# A two-helix minibinder against the flagellar chaperone FliS

Target, the flagellar secretion chaperone FliS from the Cyanobacteriota/Melainabacteria group (possibly one domain of it): MNQAVFNPYAQYQEAQYETAPRERLLLMLFDGLIRFNNAAIMAMQAKDNQKAHDCCLKVENILVELMATLNFDANKEVAQNLFDLYEFLQRQTVQANVKKDPAILNKIHHFYVDLKETWSQAARNIAIEKKRATA
Starting binder, a 79-residue minibinder: MSAETIKKMIKNIKEELKKNPGNAFFFKFFAKFLLKVVKLGIEQNEDDEEAVKEYKKLREELADLLEELTEQIDKNSRE

Co-folded model of the target and the binder:
């Protein structure tokens, strides 16, 4: 069966995104991961420990939200892979914050870029399919 | 992340690829993530010969899986 575009956004619970499309809200969270991880790196390099701590907490809170909103009923195996991915990233961020070690954050930064790119492509594919269905 | 968790994630990727090869771009994301995790695991466990040996086997398996996923993505773009 060739065809239906895979919708990884179905792996997240819809009720938490009632005021905006689920796809848009998730991409905003991924943007937050990128922005705050970079800000934490910069704060650690500048030895601004309070700002580094605040930015790491923002990253950790976004990761907790992503884990908490997973929909294990949709596809348990994919949801579990996403959970394990987010848990790993959270642990790395906690360790970086405790040590004030920007190298740890630099090594995981590409994961956040890849997250955004992957979900952005999925959103584009879904939009293309909707156009075909309405044409 | 434990080697056992990585093995489970690889298994899930392979099963999902068989079911839904059109989604290879999404499963490539997980494989790329795991390859970076395995490389970090090798660096962080240098003193544990058995762990490093196991992570290196997983690294080779993930490299092969990434090649397969890339080929499938290329096939999908032509279909």

## The site on FliS

FliS is the export chaperone for flagellin. The surface used here is mostly helical. Its middle is nonpolar, built from the target's V78, L82, L85, F88, F111, L115 and W119, with F6 and P8 from the chain's start at one edge. Around that middle sit polar and charged target residues: N75, E77, N81, D84 and D114, with K107 on the far side.

The binder covers this surface with two helices. Helix 2 brings a run of phenylalanines, F25, F26, F29, F30 and F33, to the nonpolar middle. Helix 1 lies along the polar side, where M9, N12 and E16 meet N81, E77 and N75. Everything said here about structure and binding was computed by models; none of it was measured at the bench.

Each round tested one or more mutations on the baseline, meaning the best design up to that point. The first baseline was the starting binder.

## The phenylalanines of helix 2

The first round made F33Y. F33 sat mid-helix against the target's L85, F88 and F111. With F33Y, the binder was predicted to bind the target far less tightly, and the baseline stayed as it was. Y33 still met the same three residues, although the neighboring F30 lost its contact with L85. The added hydroxyl is probably unwelcome among such nonpolar neighbors.

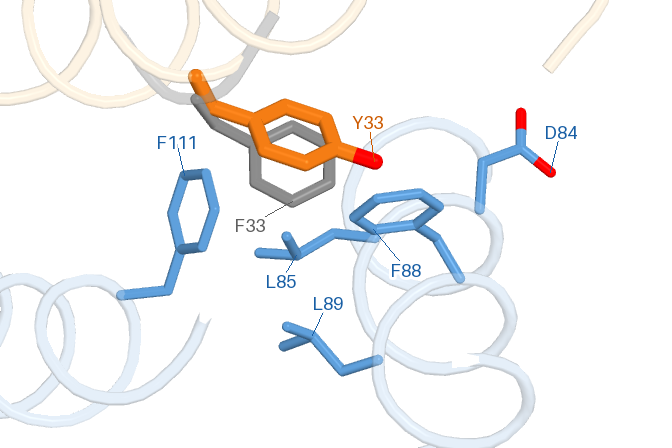
F33Y in close-up, with the old side chain gray, the new one orange and the target's D84, L85, F88, L89 and F111 blue. These views use one predicted model apiece and draw its polar contacts as dashes; the text follows the consensus of the predictions, so the two can differ.

The next round combined N23H/F29L/V37I. In the loop before helix 2, N23 hydrogen-bonded to the backbone of the target's F6. F29 lay against L85, D114, L115, T118 and W119, and V37 against F88. The triple variant, modelled in complex with the target, was seemingly a much weaker binder, so the baseline was kept. The model could not place this variant with confidence, so its contacts can't be read, nor can the loss be assigned to any one of the three.

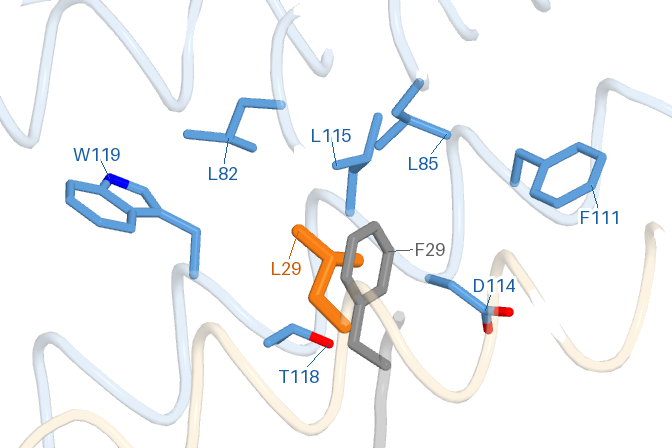
F29L, one of the three mutations in this round, beside the target's L82, L85, F111, D114, L115, T118 and W119.

F30V came next. F30 filled a space between the target's V78, N81, L82 and L85. For this variant, predicted affinity relative to the baseline fell steeply, and the mutation was dropped. No reliable arrangement of the complex emerged. Valine is nonpolar too but much smaller, so it probably leaves that space partly empty.

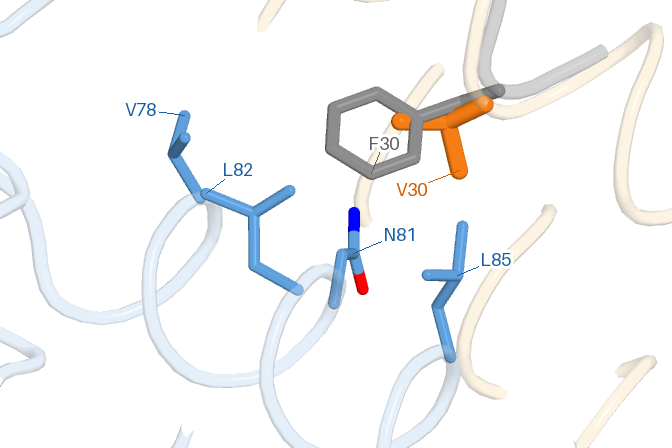
F30V beside the target's V78, N81, L82 and L85.

The same residue was then changed to tyrosine, F30Y, which keeps the ring and adds a hydroxyl. Against the target, the variant was predicted to perform far worse than the baseline, which again stood. Here too the model gave no trustworthy pose. Since size was preserved, the likelier problem is a polar group brought into a largely nonpolar pocket.

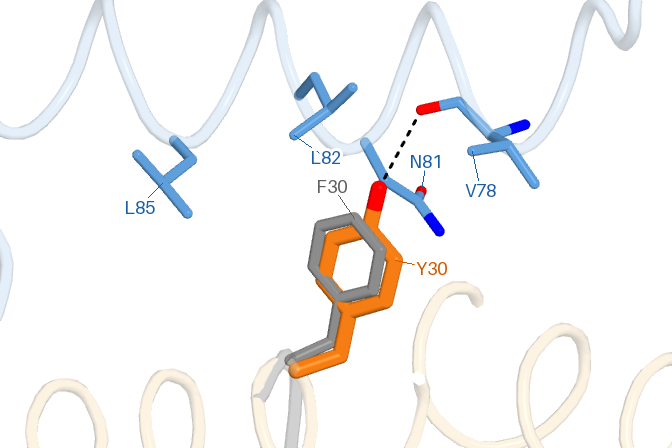
F30Y beside the target's V78, N81, L82 and L85.

## From the end of helix 2 back to helix 1

L40F moved the test further along helix 2, where L40 only grazed the target's F88 and K107. Incorporating L40F was predicted to leave affinity about the same, and the baseline was unchanged. F40 did settle against both F88 and K107. The larger ring gained contact without a predicted benefit, perhaps because this spot lies toward the rim of the interface.

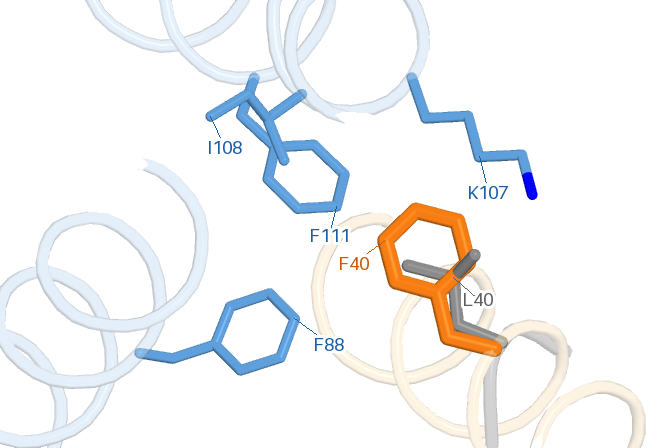
L40F beside the target's F88, K107, I108 and F111.

A second triple followed, E16H/N23L/F30Y. On helix 1, E16 hydrogen-bonded to the target's N75 and touched V78, though its negative charge lay close to that of E77. N23 held the backbone of F6, and F30 occupied its pocket among V78, N81, L82 and L85. With all three mutations, predicted affinity was greatly decreased relative to the baseline, which was retained. No confident complex was produced. F30Y had already been predicted to do this much harm alone, so the round says little about E16H or N23L.

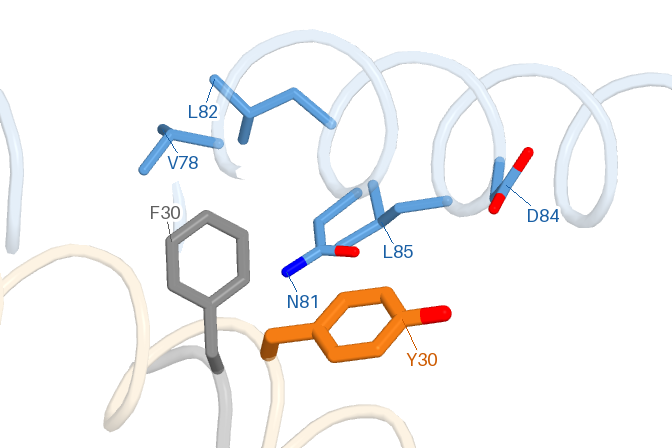
F30Y, one of the three mutations in this round, beside the target's V78, N81, L82, D84 and L85.

F29N then replaced the phenylalanine that lay across the target's L85, D114, L115, T118 and W119. With F29N, the binder was expected to bind the target much less tightly, and the baseline held. N29 kept only T118. Nearby, F33 shifted from F88 toward D114 and L115, and the binder's Q44 gained a hydrogen bond to Q92, while F25 lost A122. Asparagine is probably too short to replace the broad contact that F29 made.

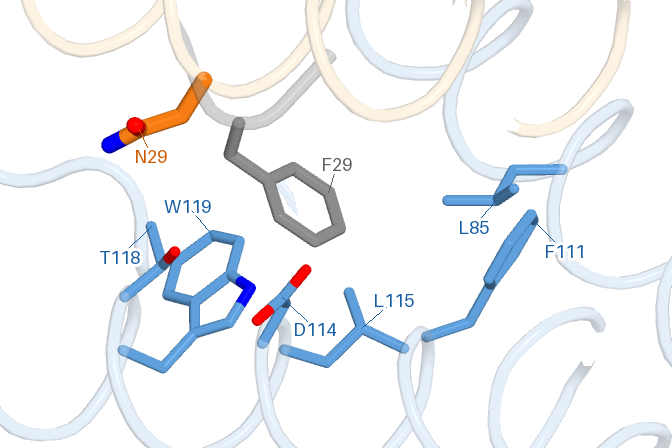
F29N beside the target's L85, F111, D114, L115, T118 and W119.

## The charged and polar border

The next round joined M9L/K32E/E43A. M9, on helix 1, touched the target's N81 and D84. On helix 2, K32 formed a salt bridge with D114 and E43 formed one with K107. The variant, modelled in complex with the target, was seemingly a weaker binder, and the baseline was kept. L9 held both of M9's contacts, but E32 and A43 made no steady ones. Losing two salt bridges, and placing a negative charge near the acidic D114, may explain the drop, though the round cannot separate the three mutations.

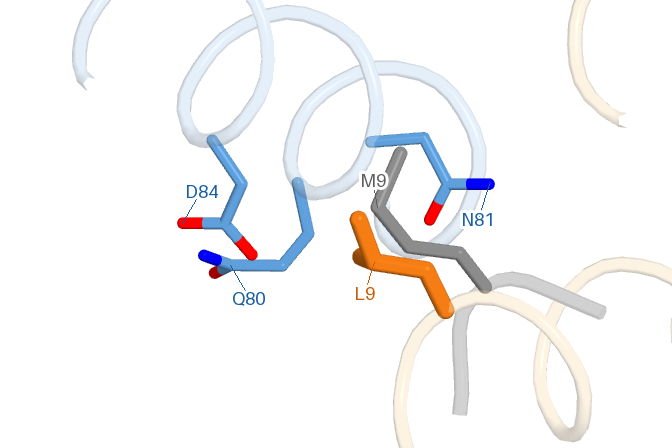
M9L, one of the three mutations in this round, beside the target's Q80, N81 and D84.

N12I changed a helix 1 residue that touched the target's E77 and hydrogen-bonded to N81. For this variant, predicted affinity relative to the baseline fell, and the baseline remained. I12 still lay against both E77 and N81, but the hydrogen bond was gone. A nonpolar side chain cannot satisfy these polar partners in the same way, which is the probable cost.

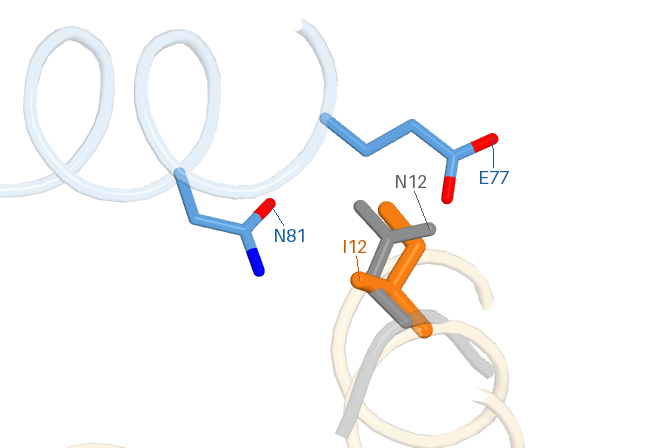
N12I beside the target's E77 and N81.

## Around W119 and the central pocket

F26M altered the start of helix 2, where F26 sat among the target's F6, P8, V78, T118 and W119. Against the target, the variant was predicted to perform worse than the baseline, so it was not adopted. M26 made only a slight contact with T118. The slimmer, flexible methionine seems unable to take over the work of a flat aromatic ring here.

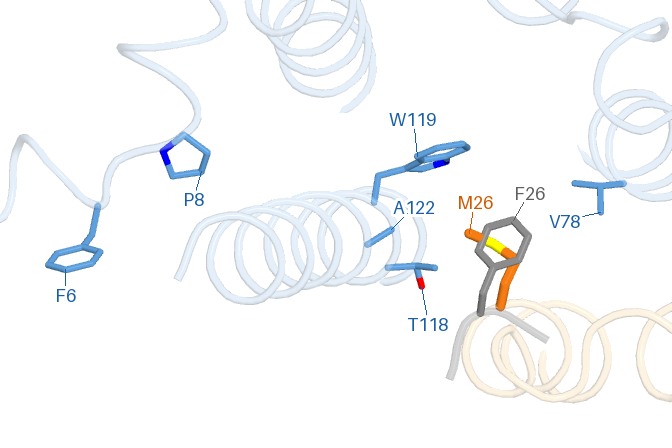
F26M beside the target's F6, P8, V78, T118, W119 and A122.

F30R returned to the pocket formed by V78, N81, L82 and L85. Incorporating F30R was predicted to reduce affinity severely, and the baseline stood. The model reached no dependable pose. A positive charge is likely a poor occupant of a pocket lined mainly by nonpolar side chains.

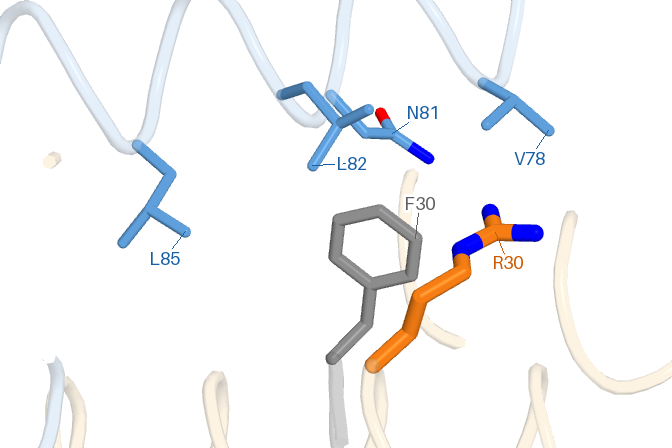
F30R beside the target's V78, N81, L82 and L85.

F27Y tested a helix 2 position with no steady contact to the target. With this mutation, predicted affinity increased relative to the baseline, and F27Y was carried forward into a new one. Y27 made no steady contact either, so the interface does not explain the gain.

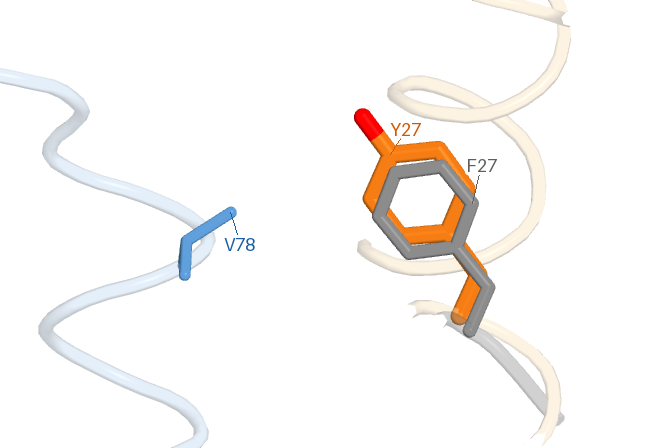
F27Y beside the target's V78.

F33M was then made on that new baseline. F33 still met L85, F88 and F111. With F33M, the binder was predicted to bind the target more tightly, and the mutation was carried forward alongside F27Y. M33 kept L85 and F111, gave up F88, and reached D114 and L115, while Q44 gained a hydrogen bond to Q92. There were small losses elsewhere: F25 from A122, F26 from T118 and F29 from L85. Methionine is flexible and nonpolar, which probably lets it follow this surface without adding a polar group.

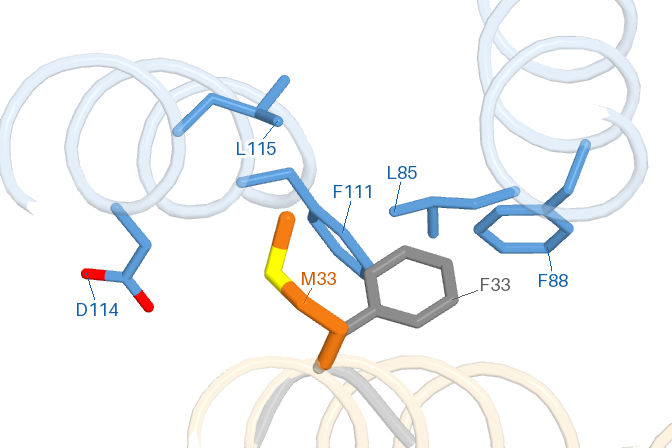
F33M beside the target's L85, F88, F111, D114 and L115.

## Helix 1 charges and both ends of helix 2

K19R swapped one positive residue for another near the end of helix 1, where K19 had no steady contact. The variant, modelled in complex with the target, was seemingly little different as a binder, and the baseline was unchanged. R19 just reached the target's E77, and F29 lost D114. With the charge preserved and so light a contact, a small effect is unsurprising.

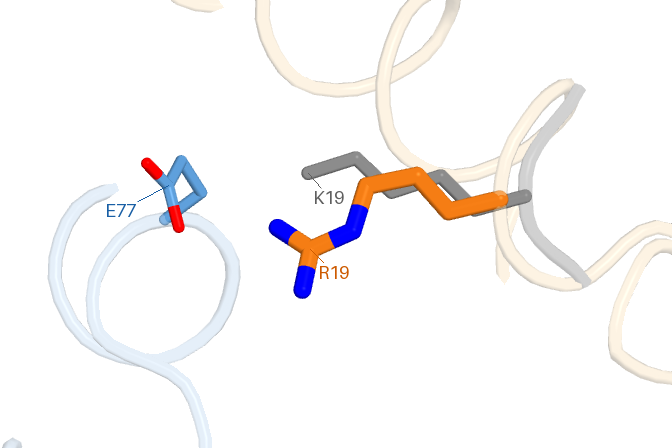
K19R beside the target's E77.

F26H revisited the residue resting on the target's F6, P8, V78 and W119. For this variant, predicted affinity relative to the baseline fell, and the baseline was kept. H26 retained F6, P8 and W119 but lost V78, and M33 lost L115. Histidine has a ring, but a smaller and more polar one, probably less suited to this nonpolar corner.

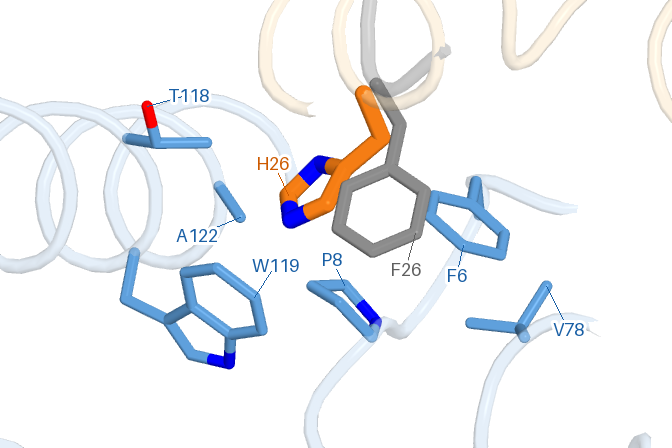
F26H beside the target's F6, P8, V78, T118, W119 and A122.

T5K/E16L/K36R followed. T5 touched the target's D84. E16 hydrogen-bonded to N75 and touched V78, with E77's like charge nearby. K36 lay on H110 and F111 and formed a salt bridge with D114. Against the target, the triple variant was predicted to perform about on par with the baseline, which stayed in place. K5 gained salt bridges with D84 and E87, L16 gave up the hydrogen bond but touched E77 and V78, and R36 kept all of K36's contacts. M33 lost L115. Gains and losses may have offset one another, but the combination hides each one's share.

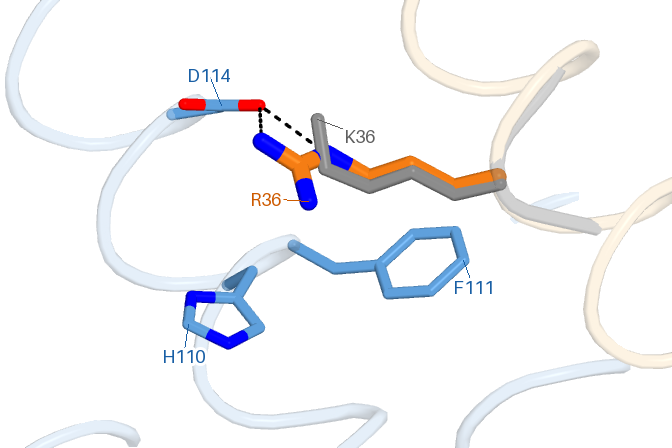
K36R, one of the three mutations in this round, beside the target's H110, F111 and D114.

F29R/V37A/G41L changed three helix 2 positions. F29 touched the target's D114, L115, T118 and W119, V37 touched F88 and F111, and G41 had no steady contact. Incorporating the three together was predicted to boost affinity, and all were carried forward. R29 hydrogen-bonded to T118 and to the backbone of D114 and lay against E117. A37 kept V37's contacts, and L41 reached F88. Elsewhere, K19 gained a salt bridge with E77, N12 touched N81 and F26 regained T118, while M1 lost D84 and F30 lost V78. Arginine's length and charge probably suit the polar edge near E117, but the gain cannot be credited to any single mutation.

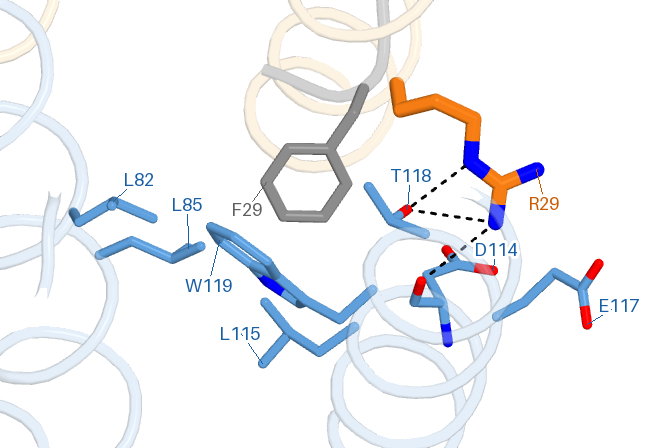
F29R, one of the three mutations in this round, beside the target's L82, L85, D114, L115, E117, T118 and W119.

R29Q then tested that arginine by itself. With R29Q, predicted affinity roughly matched that of the baseline, which was kept. Q29 touched only T118, without arginine's hydrogen bonds, and K19 lost its salt bridge with E77. The contacts don't explain why so little changed; arginine's extra bonds may simply contribute little.

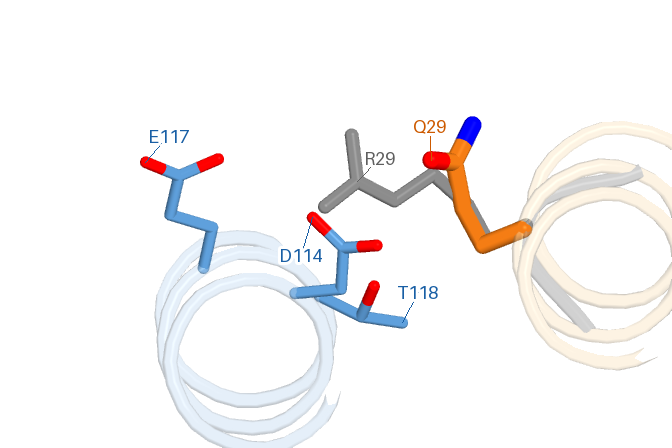
R29Q beside the target's D114, E117 and T118.

## The interface as a whole

The best design was therefore the starting binder with F27Y/F29R/F33M/V37A/G41L, predicted to bind far better than the start.

Final binder: MSAETIKKMIKNIKEELKKNPGNAFFYKRFAKMLLKAVKLLIEQNEDDEEAVKEYKKLREELADLLEELTEQIDKNSRE

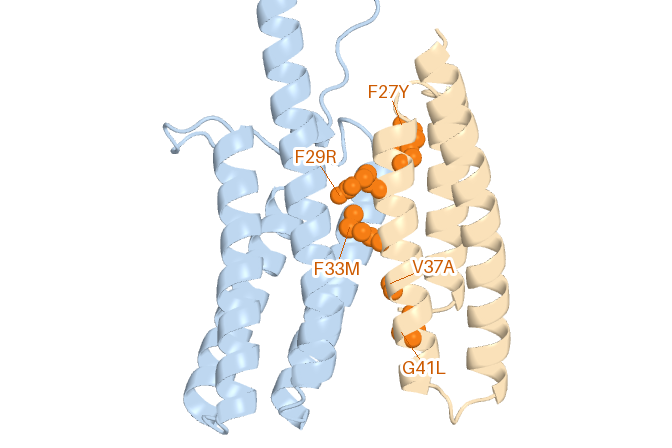
The whole final complex, with the target pale blue, the binder pale orange and the side chains that differ from the start shown as orange spheres.

## What FliS wants from a binder

The predictions favor a nonpolar helix laid over the middle of the site. Position 30 is the strictest: it calls for phenylalanine among the target's N81, L82 and L85, and a smaller, hydroxylated or charged replacement was predicted to cost a great deal. Position 26 favors phenylalanine against F6, P8 and W119, since neither methionine nor histidine matched it. Position 33 should be nonpolar, with methionine preferred to phenylalanine and tyrosine best avoided.

Position 29 lies where the nonpolar middle meets a polar edge. Asparagine fared badly there in the early design, whereas arginine and glutamine performed about equally in the later one. A longer polar side chain is therefore acceptable in that later setting, though arginine's own share of the gain is unproven. Small alanine at 37 and leucine at 41, against F88, belong to the same successful combination and carry the same doubt.

Along the border, the advice is to match polarity and charge. N12 should keep its hydrogen bond to N81. A positive residue at 36 suits D114, and lysine or arginine appears to serve. K32 and E43 are best left alone, because a variant that lost both of their salt bridges was predicted to be weaker, though M9L was changed with them. More contact is not always better: phenylalanine at 40 added some without a predicted gain, while tyrosine at 27 was predicted to help without touching the target steadily.